Nanobody design against a NIPSNAP domain-containing protein

The target is a NIPSNAP domain-containing protein from a Chloroflexota bacterium: MAIVHRRTFFGKPGEGDKIIALLKQGEKLFIKFGMKYKARILSDYNSGRTDRIIWEWEVSSLGQLDADMEKAMKDPKAGAEFGAWFGKLTPLITHAEVDNLAVK

The starting nanobody, numbered sequentially along its chain, is: QVQLQESGGGLVQAGGSLRLSCAASGSISSFLSVGWYRQAPGKLRELVAAITFQVVTKYADSVKGRFTISRDNAKNTVYLQMNSLKAEDTAVYYCNAGRPFFSGDQQYWGQGTQVTVSS

Co-folded model of the target and the binder:
């Protein structure tokens, strides 16, 4: 069974393109530390939800996702690199929401 | 289940110092994000300081140079050292801990501790 782990970033006005660029950088960073999933970045297409950016990962289980993240954080370089990346992202958004969706 | 409990608040004169502590009932080492927020009467809650991925990632501009956030994973405690306190720092201070980019993105909040700075 596949699960779509979806994170919706609610961007501040005008920040959507910057968020997309950072998520592309983030995808490379997560892969570098062993978190390689089938993924996509989605933005609004003419529905008026400007600056909302969706990042989806297809995972085999939520337990595997959490185990992969714990393993990544054991690498001493990971904290610094994720911290620097995350520090650029958080000022661009008001919040994020998580959905975990089963593929039927 | 993790519970967070703040301590160290109180009444202090302007120019003084306080150290806030946030004790966790479970292991805090599993949390990638720890931080302090504050809320003054009639205002929105604002981020004061945060440690994310073991790095200090944020200080509010109004507290830079005066406040220092730290964490001690062995003691399951997060600290906020507050120096050169001003009347504007009067607020309820809340501890927060979370696991960003984990499956549930779980966050936990303390109940808050009052800091009052007299002029």
């Amino acid at each position: 069974m596949a699960i779509v782990h979806r994170r919706t970033f609610f961007g501040k006005p005008g920040e959507g393109d910057k968020i997309i660029a950072l998520l592309k950088q983030g995808e490379k960073l997560f892969i570098k530390f062993g978190m390689k999933y089938k993924a996509r970045i989605l933005s609004d297409y003419n529905s008026g939800r400007t600056d909302r950016i969706i990042w989806e990962w297809e995972v085999s289980s939520l337990g595997q996702l959490d185990a992969d993240m714990e393993k990544a954080m054991k690498d001493p370089k990971a904290g610094a690199e994720f911290g620097a990346w995350f520090g650029k992202l958080t000022p661009l958004i008001t919040h994020a929401e998580v959905d975990n969706l089963a593929v039927k | 289940q993790v519970q967070l409990q703040e301590s160290g608040g109180g009444l202090v004169q302007a120019g003084g110092s306080l150290r806030l502590s946030c004790a966790a009932s479970g292991s805090i080492s599993s949390f990638l994000s720890v931080g302090w927020y504050r809320q003054a009467p009639g205002k929105l809650r604002e981020l004061v300081a945060a440690i994310t991925f073991q790095v200090v990632t944020k200080y509010a501009d109004s507290v830079k140079g005066r406040f220092t956030i730290s964490r001690d994973n062995a003691k399951n405690t997060v600290y906020l050292q507050m120096n050169s306190l001003k009347a504007e720092d009067t607020a309820v201070y809340y501890c927060n801990a979370g696991r960003p980019f984990f499956s549930g993105d779980q966050q936990y909040w303390g109940q808050g501790t009052q800091v009052t700075v007299s002029s």

All structures and binding outcomes here are computed predictions, and none has been measured experimentally.

Trial 1. With F to I at position 53, in CDR2, predicted affinity decreases relative to the starting design, our first template. The binder's F53 lies against the target's helical residues M69, M73, G79, F82, G83 and F86. The variant cannot be placed reliably, but a smaller, branched side chain probably covers this broad hydrophobic patch less well than a flat ring.

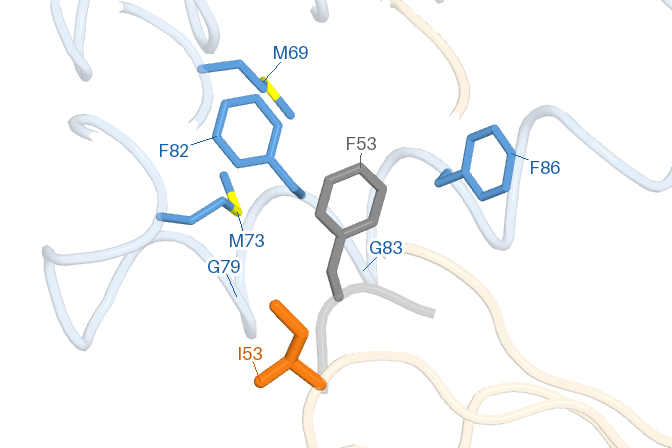
F to I at position 53, overlaid on the template's pose near target M69, M73, F82 and F86, with the old side chain gray, the new one orange and target residues blue. Dashes in these pictures mark polar contacts in a single prediction; some don't hold up in repeat predictions, and the text doesn't count them.

Trial 2. Four mutations, T to K at position 52, R to K at 99, F to D at 101 and F to S at 102, are together predicted to be severely damaging. In the template, F101 meets target R7, F30, W85 and F86, while F102 meets D66, M69 and E70. No dependable binding mode emerges, plausibly because both rings give way to small polar groups.

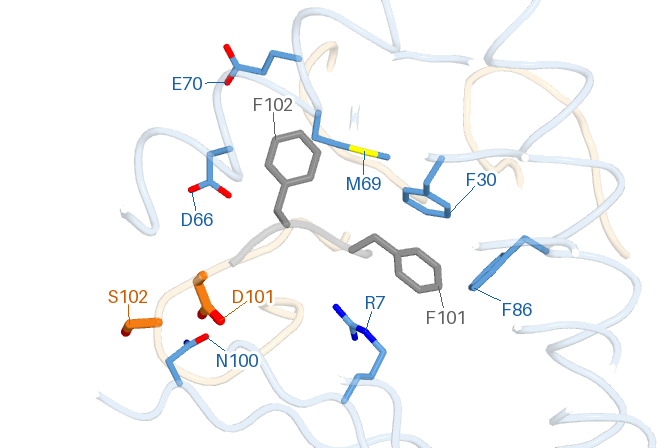
F to D at 101 and F to S at 102, overlaid on the template's pose near target R7, F30, M69 and F86.

Trial 3. Combining L to Y at position 32, F to L at 102 and D to Y at 105 sends computed binding sharply down. The template's L32 touches target M69 and M73, and its D105 forms a salt bridge with target R7, which tyrosine cannot reproduce. The variant's placement is uncertain, and the three effects cannot be separated.

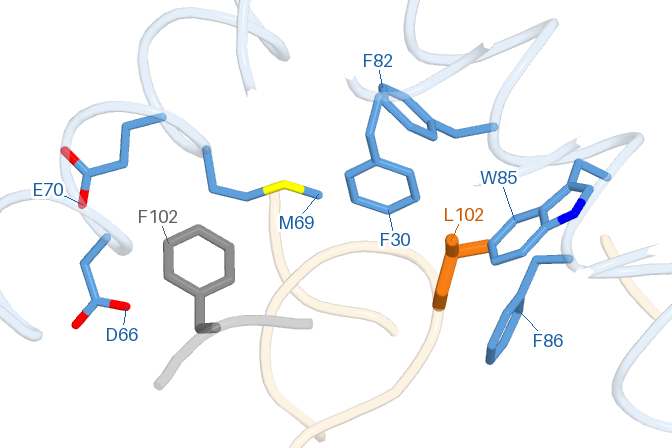
F to L at 102, overlaid on the template's pose near target D66, M69 and E70.

Trial 4. The variant with R to G at position 99, F to L at 101, S to T at 103 and D to G at 105 comes out behind in the prediction. The glycines remove the side chains that pair with target E70 and R7, and may also loosen CDR3. Without a trustworthy model of the complex, these remain conjectures.

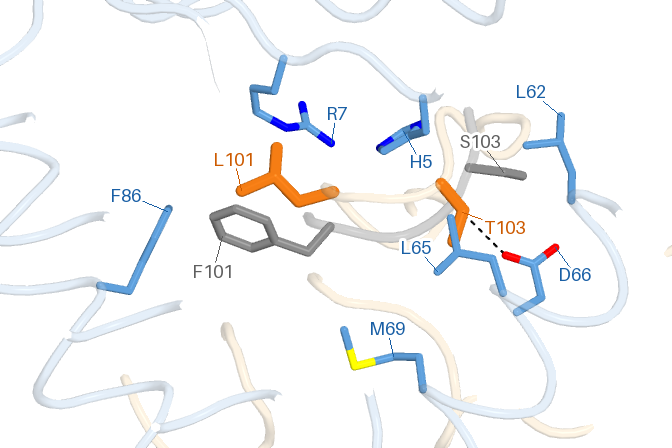
F to L at 101 and S to T at 103, with target R7, L62, D66 and F86.

Trial 5. With T to H at position 52, predicted affinity increases greatly. Threonine touches only target F86, whereas histidine reaches G83 as well. Nearby, the binder's V55 gains target G79 and A80 and its V56 gains A80, although its L32 loses M69. Glycine leaves a helix surface open, and a ring here probably helps CDR2 settle against it. This variant becomes the template.

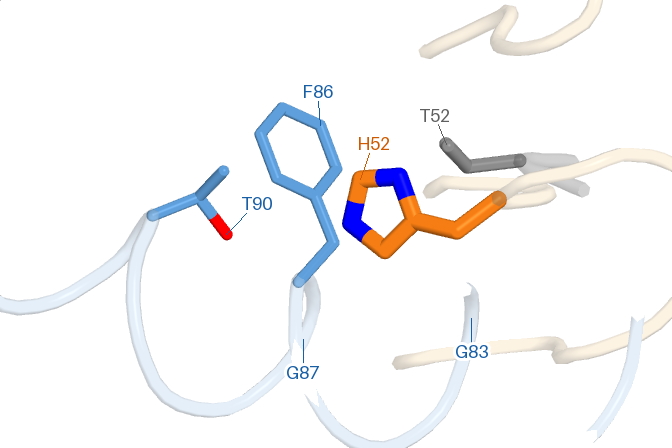
T to H at 52, with target G83, F86, G87 and T90.

Trial 6. For F to L at position 53, F to H at 102, G to Y at 104 and D to S at 105, the predicted effect is strongly negative. The template's G104 makes no lasting contact and its D105 now only grazes target V98. That makes the phenylalanines the likelier losses, particularly F53 given trial 1, though the model finds no clear placement to confirm it.

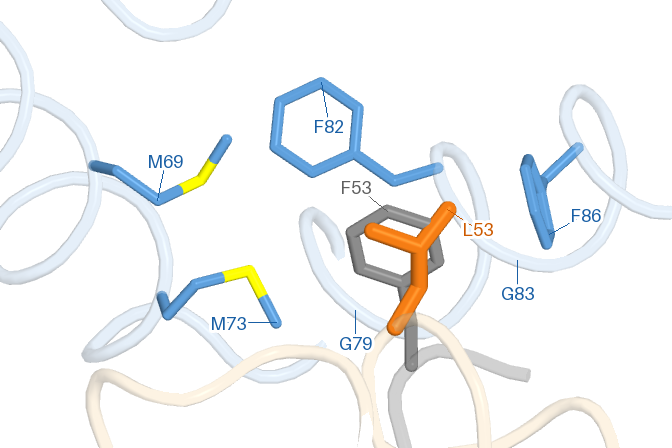
F to L at 53, with target M69, M73, F82 and F86.

Trial 7. Changing L to Y at position 32, V to T at 56, G to E at 104 and D to G at 105 is predicted to be very damaging. In the template, L32 touches target M73 and V56 rests on A80, G83 and A84. Tyrosine may crowd the first site and threonine adds polarity to the second, but the variant's position is too uncertain to tell.

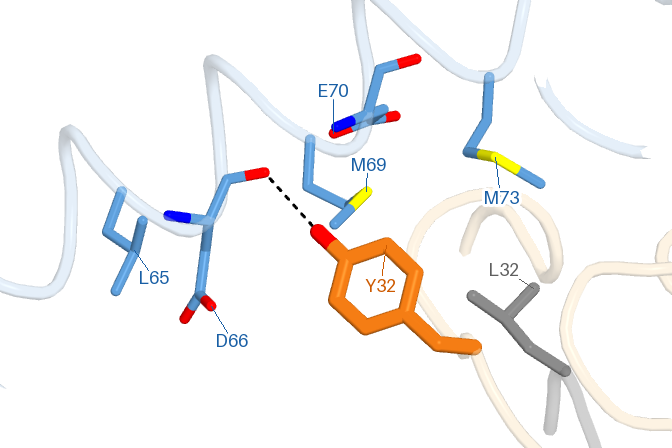
L to Y at 32, with target M69, E70 and M73.

Trial 8. With F to R at position 102 alone, computed binding goes down steeply. Phenylalanine lies across target D66, M69 and E70, whereas arginine touches L62 and forms a salt bridge with D66, as the binder's R99 now does too. The whole binder shifts, and despite some new contacts, its H52 loses target G83, F53 loses M69 and V55 loses A80. The charge pairing seems to come at the expense of CDR2's fit.

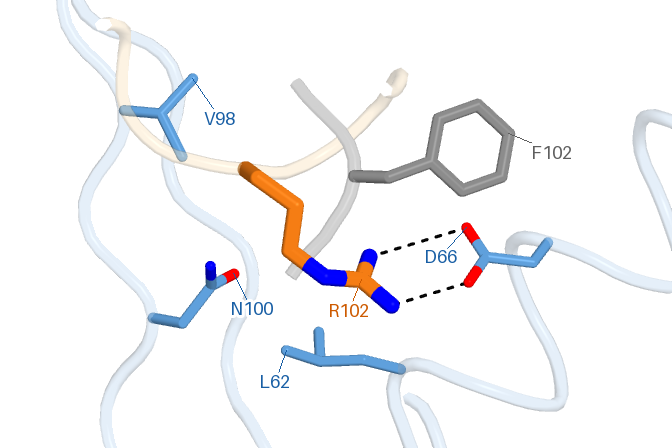
F to R at 102, with the old binder overlaid on the new pose, near target L62, D66 and N100.

Trial 9. The set of H to Y at position 52, F to R at 102, G to T at 104 and Q to E at 107 is predicted to be advantageous. Tyrosine keeps target G83 and F86, extends to G87 and hydrogen-bonds to T90. R102 again pairs with target D66, this time staying against M69, while the binder's R99 loses its salt bridge to E70. Positions 104 and 107 have no persistent contacts before or after. Since arginine alone fares badly, Y52 is the likeliest contributor, though it is not isolated. All four mutations enter the template.

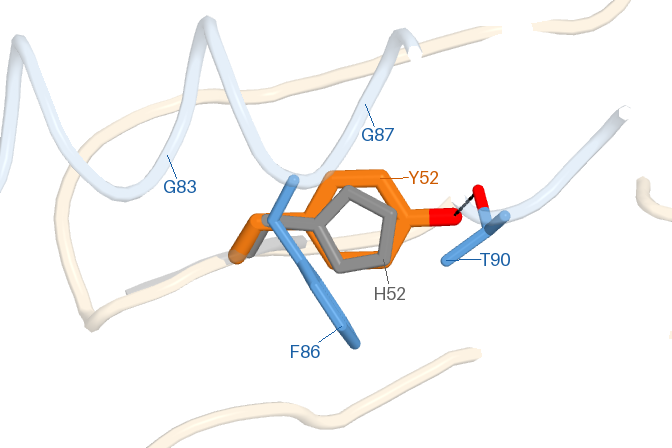
H to Y at 52, with target G83, F86, G87 and T90.

Trial 10. Mutating L to I at position 32, S to K at 33, Y to F at 52 and V to T at 56 makes predicted affinity decrease markedly. F52 lacks the hydroxyl that reaches target T90 and retains only F86. I32 loses target M69 and M73, T56 loses A80, and K33 makes no stable contact. The interface thins in several places, so the hydroxyl may be only part of the explanation.

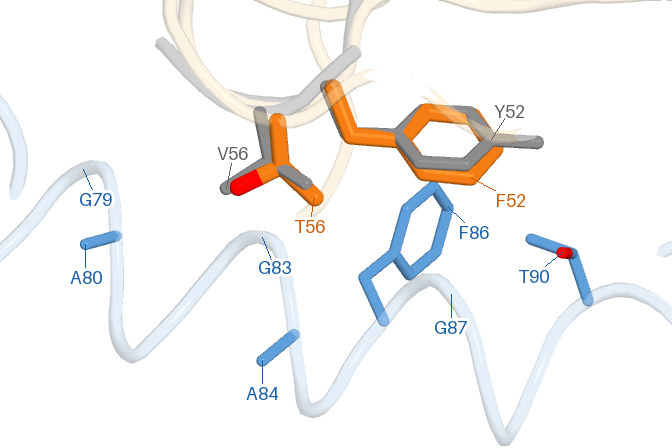
Y to F at 52 and V to T at 56, with target A80, G83, F86 and T90.

Trial 11. With Y to L at position 52, F to E at 101 and R to L at 102, the design comes out far behind in the prediction and has no well-defined orientation. The template's F101 sits among target R7, F9, F30, W55, W85 and F86, where burying a carboxylate should be costly even with an arginine nearby. The leucines also forfeit the polar links to target T90 and D66.

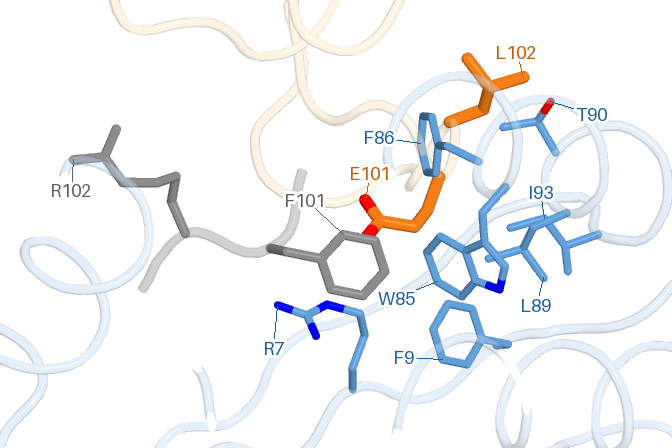
F to E at 101 and R to L at 102, overlaid on the template's pose near target R7, F9, W85 and F86.

Trial 12. The predicted effect of F to P at position 53, V to A at 56 and R to V at 102 is heavily negative. All three shorten side chains that touch the target's helices, including the ring against M69, M73, F82 and F86. Proline may also distort CDR2, although the complex is too poorly defined to show this.

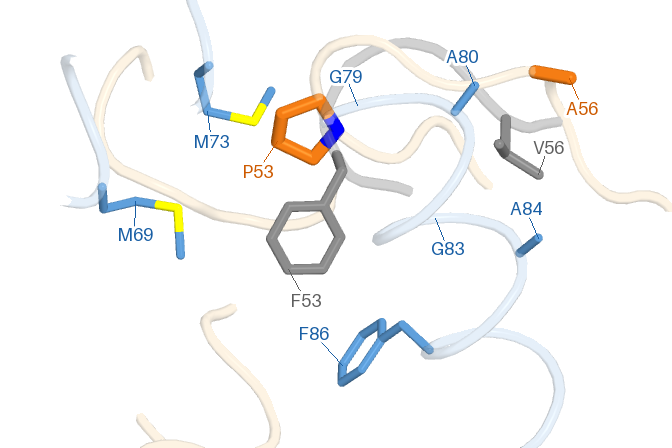
F to P at 53 and V to A at 56, overlaid on the template's pose near target M73, A80, G83 and F86.

Trial 13. With L to N at position 32, G to K at 98 and P to I at 100, computed binding goes up. N32 gives up leucine's contacts with target M69 and M73, K98 stays clear of the target as glycine does, and I100 touches F86 just as proline does. Elsewhere, the binder's Y52 loses target G83, F53 loses M69 and F101 loses F9. The contacts do not explain the gain, which might instead reflect a change in CDR3's conformational preferences. The three mutations join the template.

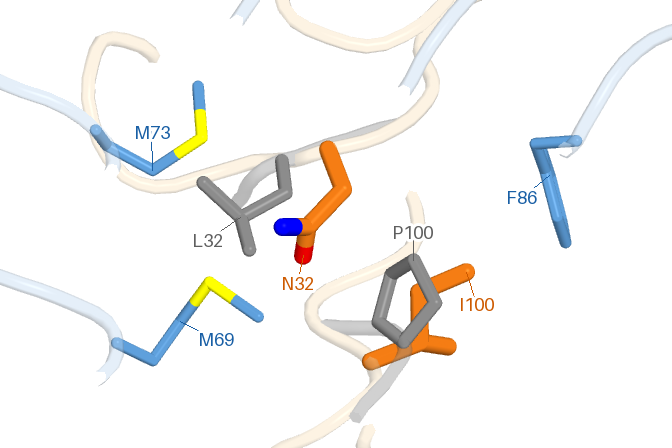
P to I at 100 and L to N at 32, with target M69, M73 and F86.

Trial 14. The single mutation V to F at position 56 is predicted to be highly damaging. Valine fits against target A80 and G83, whose small size lets the binder approach the helix closely. A phenyl ring is probably too large for that space, though the variant yields no reliable arrangement to inspect.

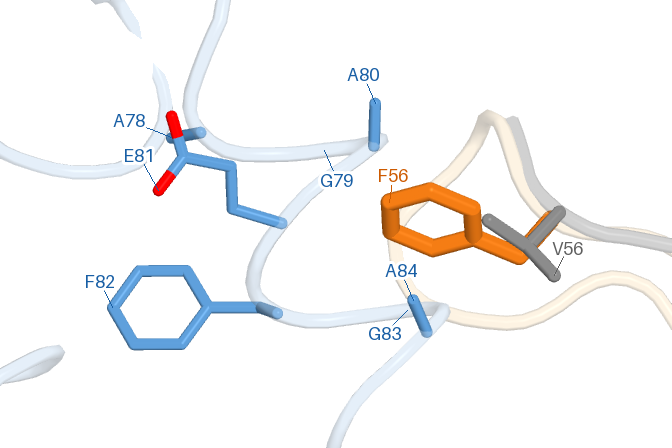
V to F at 56, overlaid on the template's pose near target G79, A80, G83 and A84.

Trial 15. For Y to H at position 52, S to L at 103 and D to N at 105, predicted affinity decreases substantially. H52 touches target G83 and F86 but loses G87 and the hydrogen bond to T90. L103 keeps its backbone hydrogen bonds to target D66 and N100, but lacks serine's side-chain bond to D66. N105 trades the salt bridge with target R7 for a hydrogen bond to the A96 backbone and contact with V98. Any of these polar losses could matter.

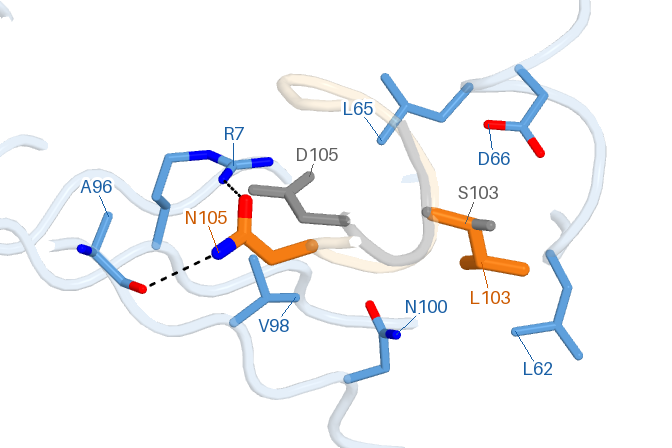
S to L at 103 and D to N at 105, with target R7, D66, A96 and N100.

Trial 16. Introducing S to Y at position 33, V to T at 56 and S to T at 103 brings computed binding a long way down. Y33, like serine, only brushes target F86, and T103 preserves serine's interactions while adding a hydrogen bond to the target's L62 backbone. In CDR2, however, T56 loses target A80 and Y52 no longer bonds to T90. These losses recall trial 10 and may outweigh the added bond.

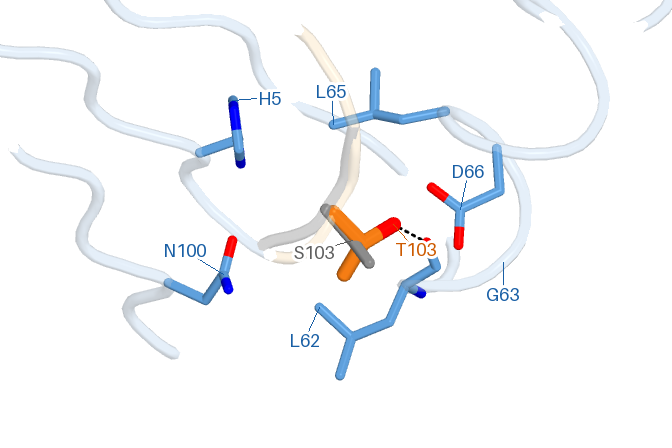
S to T at 103, with target L62, D66 and N100.

Trial 17. With F to L at position 101, the variant comes out well behind in the prediction. Leucine still touches target R7, F30 and W85, but exchanges F86 for M69. Because this mutation stands alone, it suggests that hydrophobicity is not enough here, and that the target's aromatic cluster favors the size and flat face of a ring.

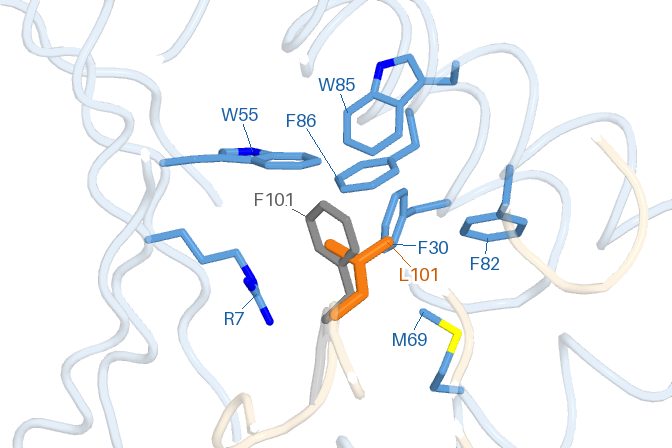
F to L at 101, with target R7, F30, M69, W85 and F86.

Trial 18. Together, F to Y at position 53, F to H at 101, S to G at 103 and D to I at 105 have a strongly negative predicted effect. Both rings become more polar in largely hydrophobic surroundings, and the side chains that bond to target D66 and R7 disappear. The binder cannot be positioned with any certainty, so the cause remains unassigned.

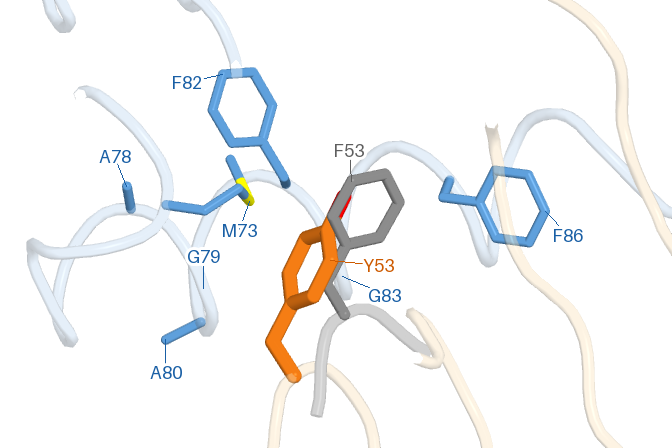
F to Y at 53, with target M73, G79, F82 and F86.

The best design overall is the template from trial 13, which has a confidently modelled interface and much stronger predicted binding than the start. It carries N32, Y52, K98, I100, R102, T104 and E107, and its sequence is: QVQLQESGGGLVQAGGSLRLSCAASGSISSFNSVGWYRQAPGKLRELVAAIYFQVVTKYADSVKGRFTISRDNAKNTVYLQMNSLKAEDTAVYYCNAKRIFRSTDQEYWGQGTQVTVSS

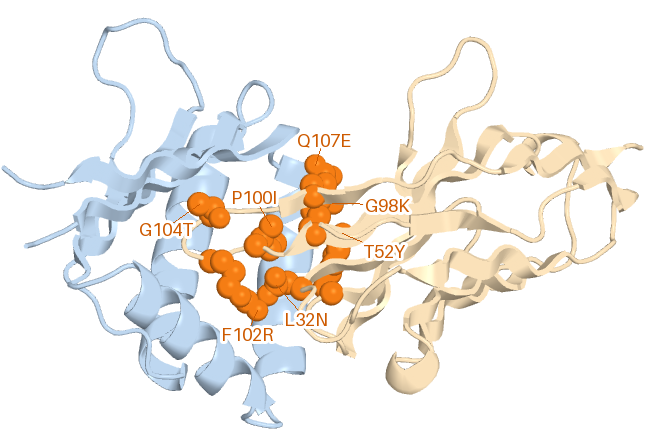
The final complex, with the target pale blue, the binder pale orange and side chains that differ from the start as orange spheres.

For this target, the predictions favor two phenylalanines on the binder: F53 against target M73, G79, F82, G83 and F86, and F101 against R7, F30, W85 and F86. Even an aliphatic replacement at either position lowers predicted affinity on its own. Position 52 favors a ring, with tyrosine able to span target F86 and G87 and hydrogen-bond to T90. Compact valines at 55 and 56 suit the helix surface at target G79, A80 and G83, and I100 also touches F86.

On the polar side, the predictions favor keeping the binder's S103, which bonds to target D66 and, through its backbone, N100, and its D105, paired with target R7, although neither is tested alone. The binder's R102 ends up against target M69 with a backbone hydrogen bond to R7, but its value depends on context.

The modelled results argue against bulk at 56 and, less directly, against threonine there or polar and charged groups at 53 and 101. They also warn against pursuing an extra salt bridge or hydrogen bond at the cost of CDR2's fit against the target's helices.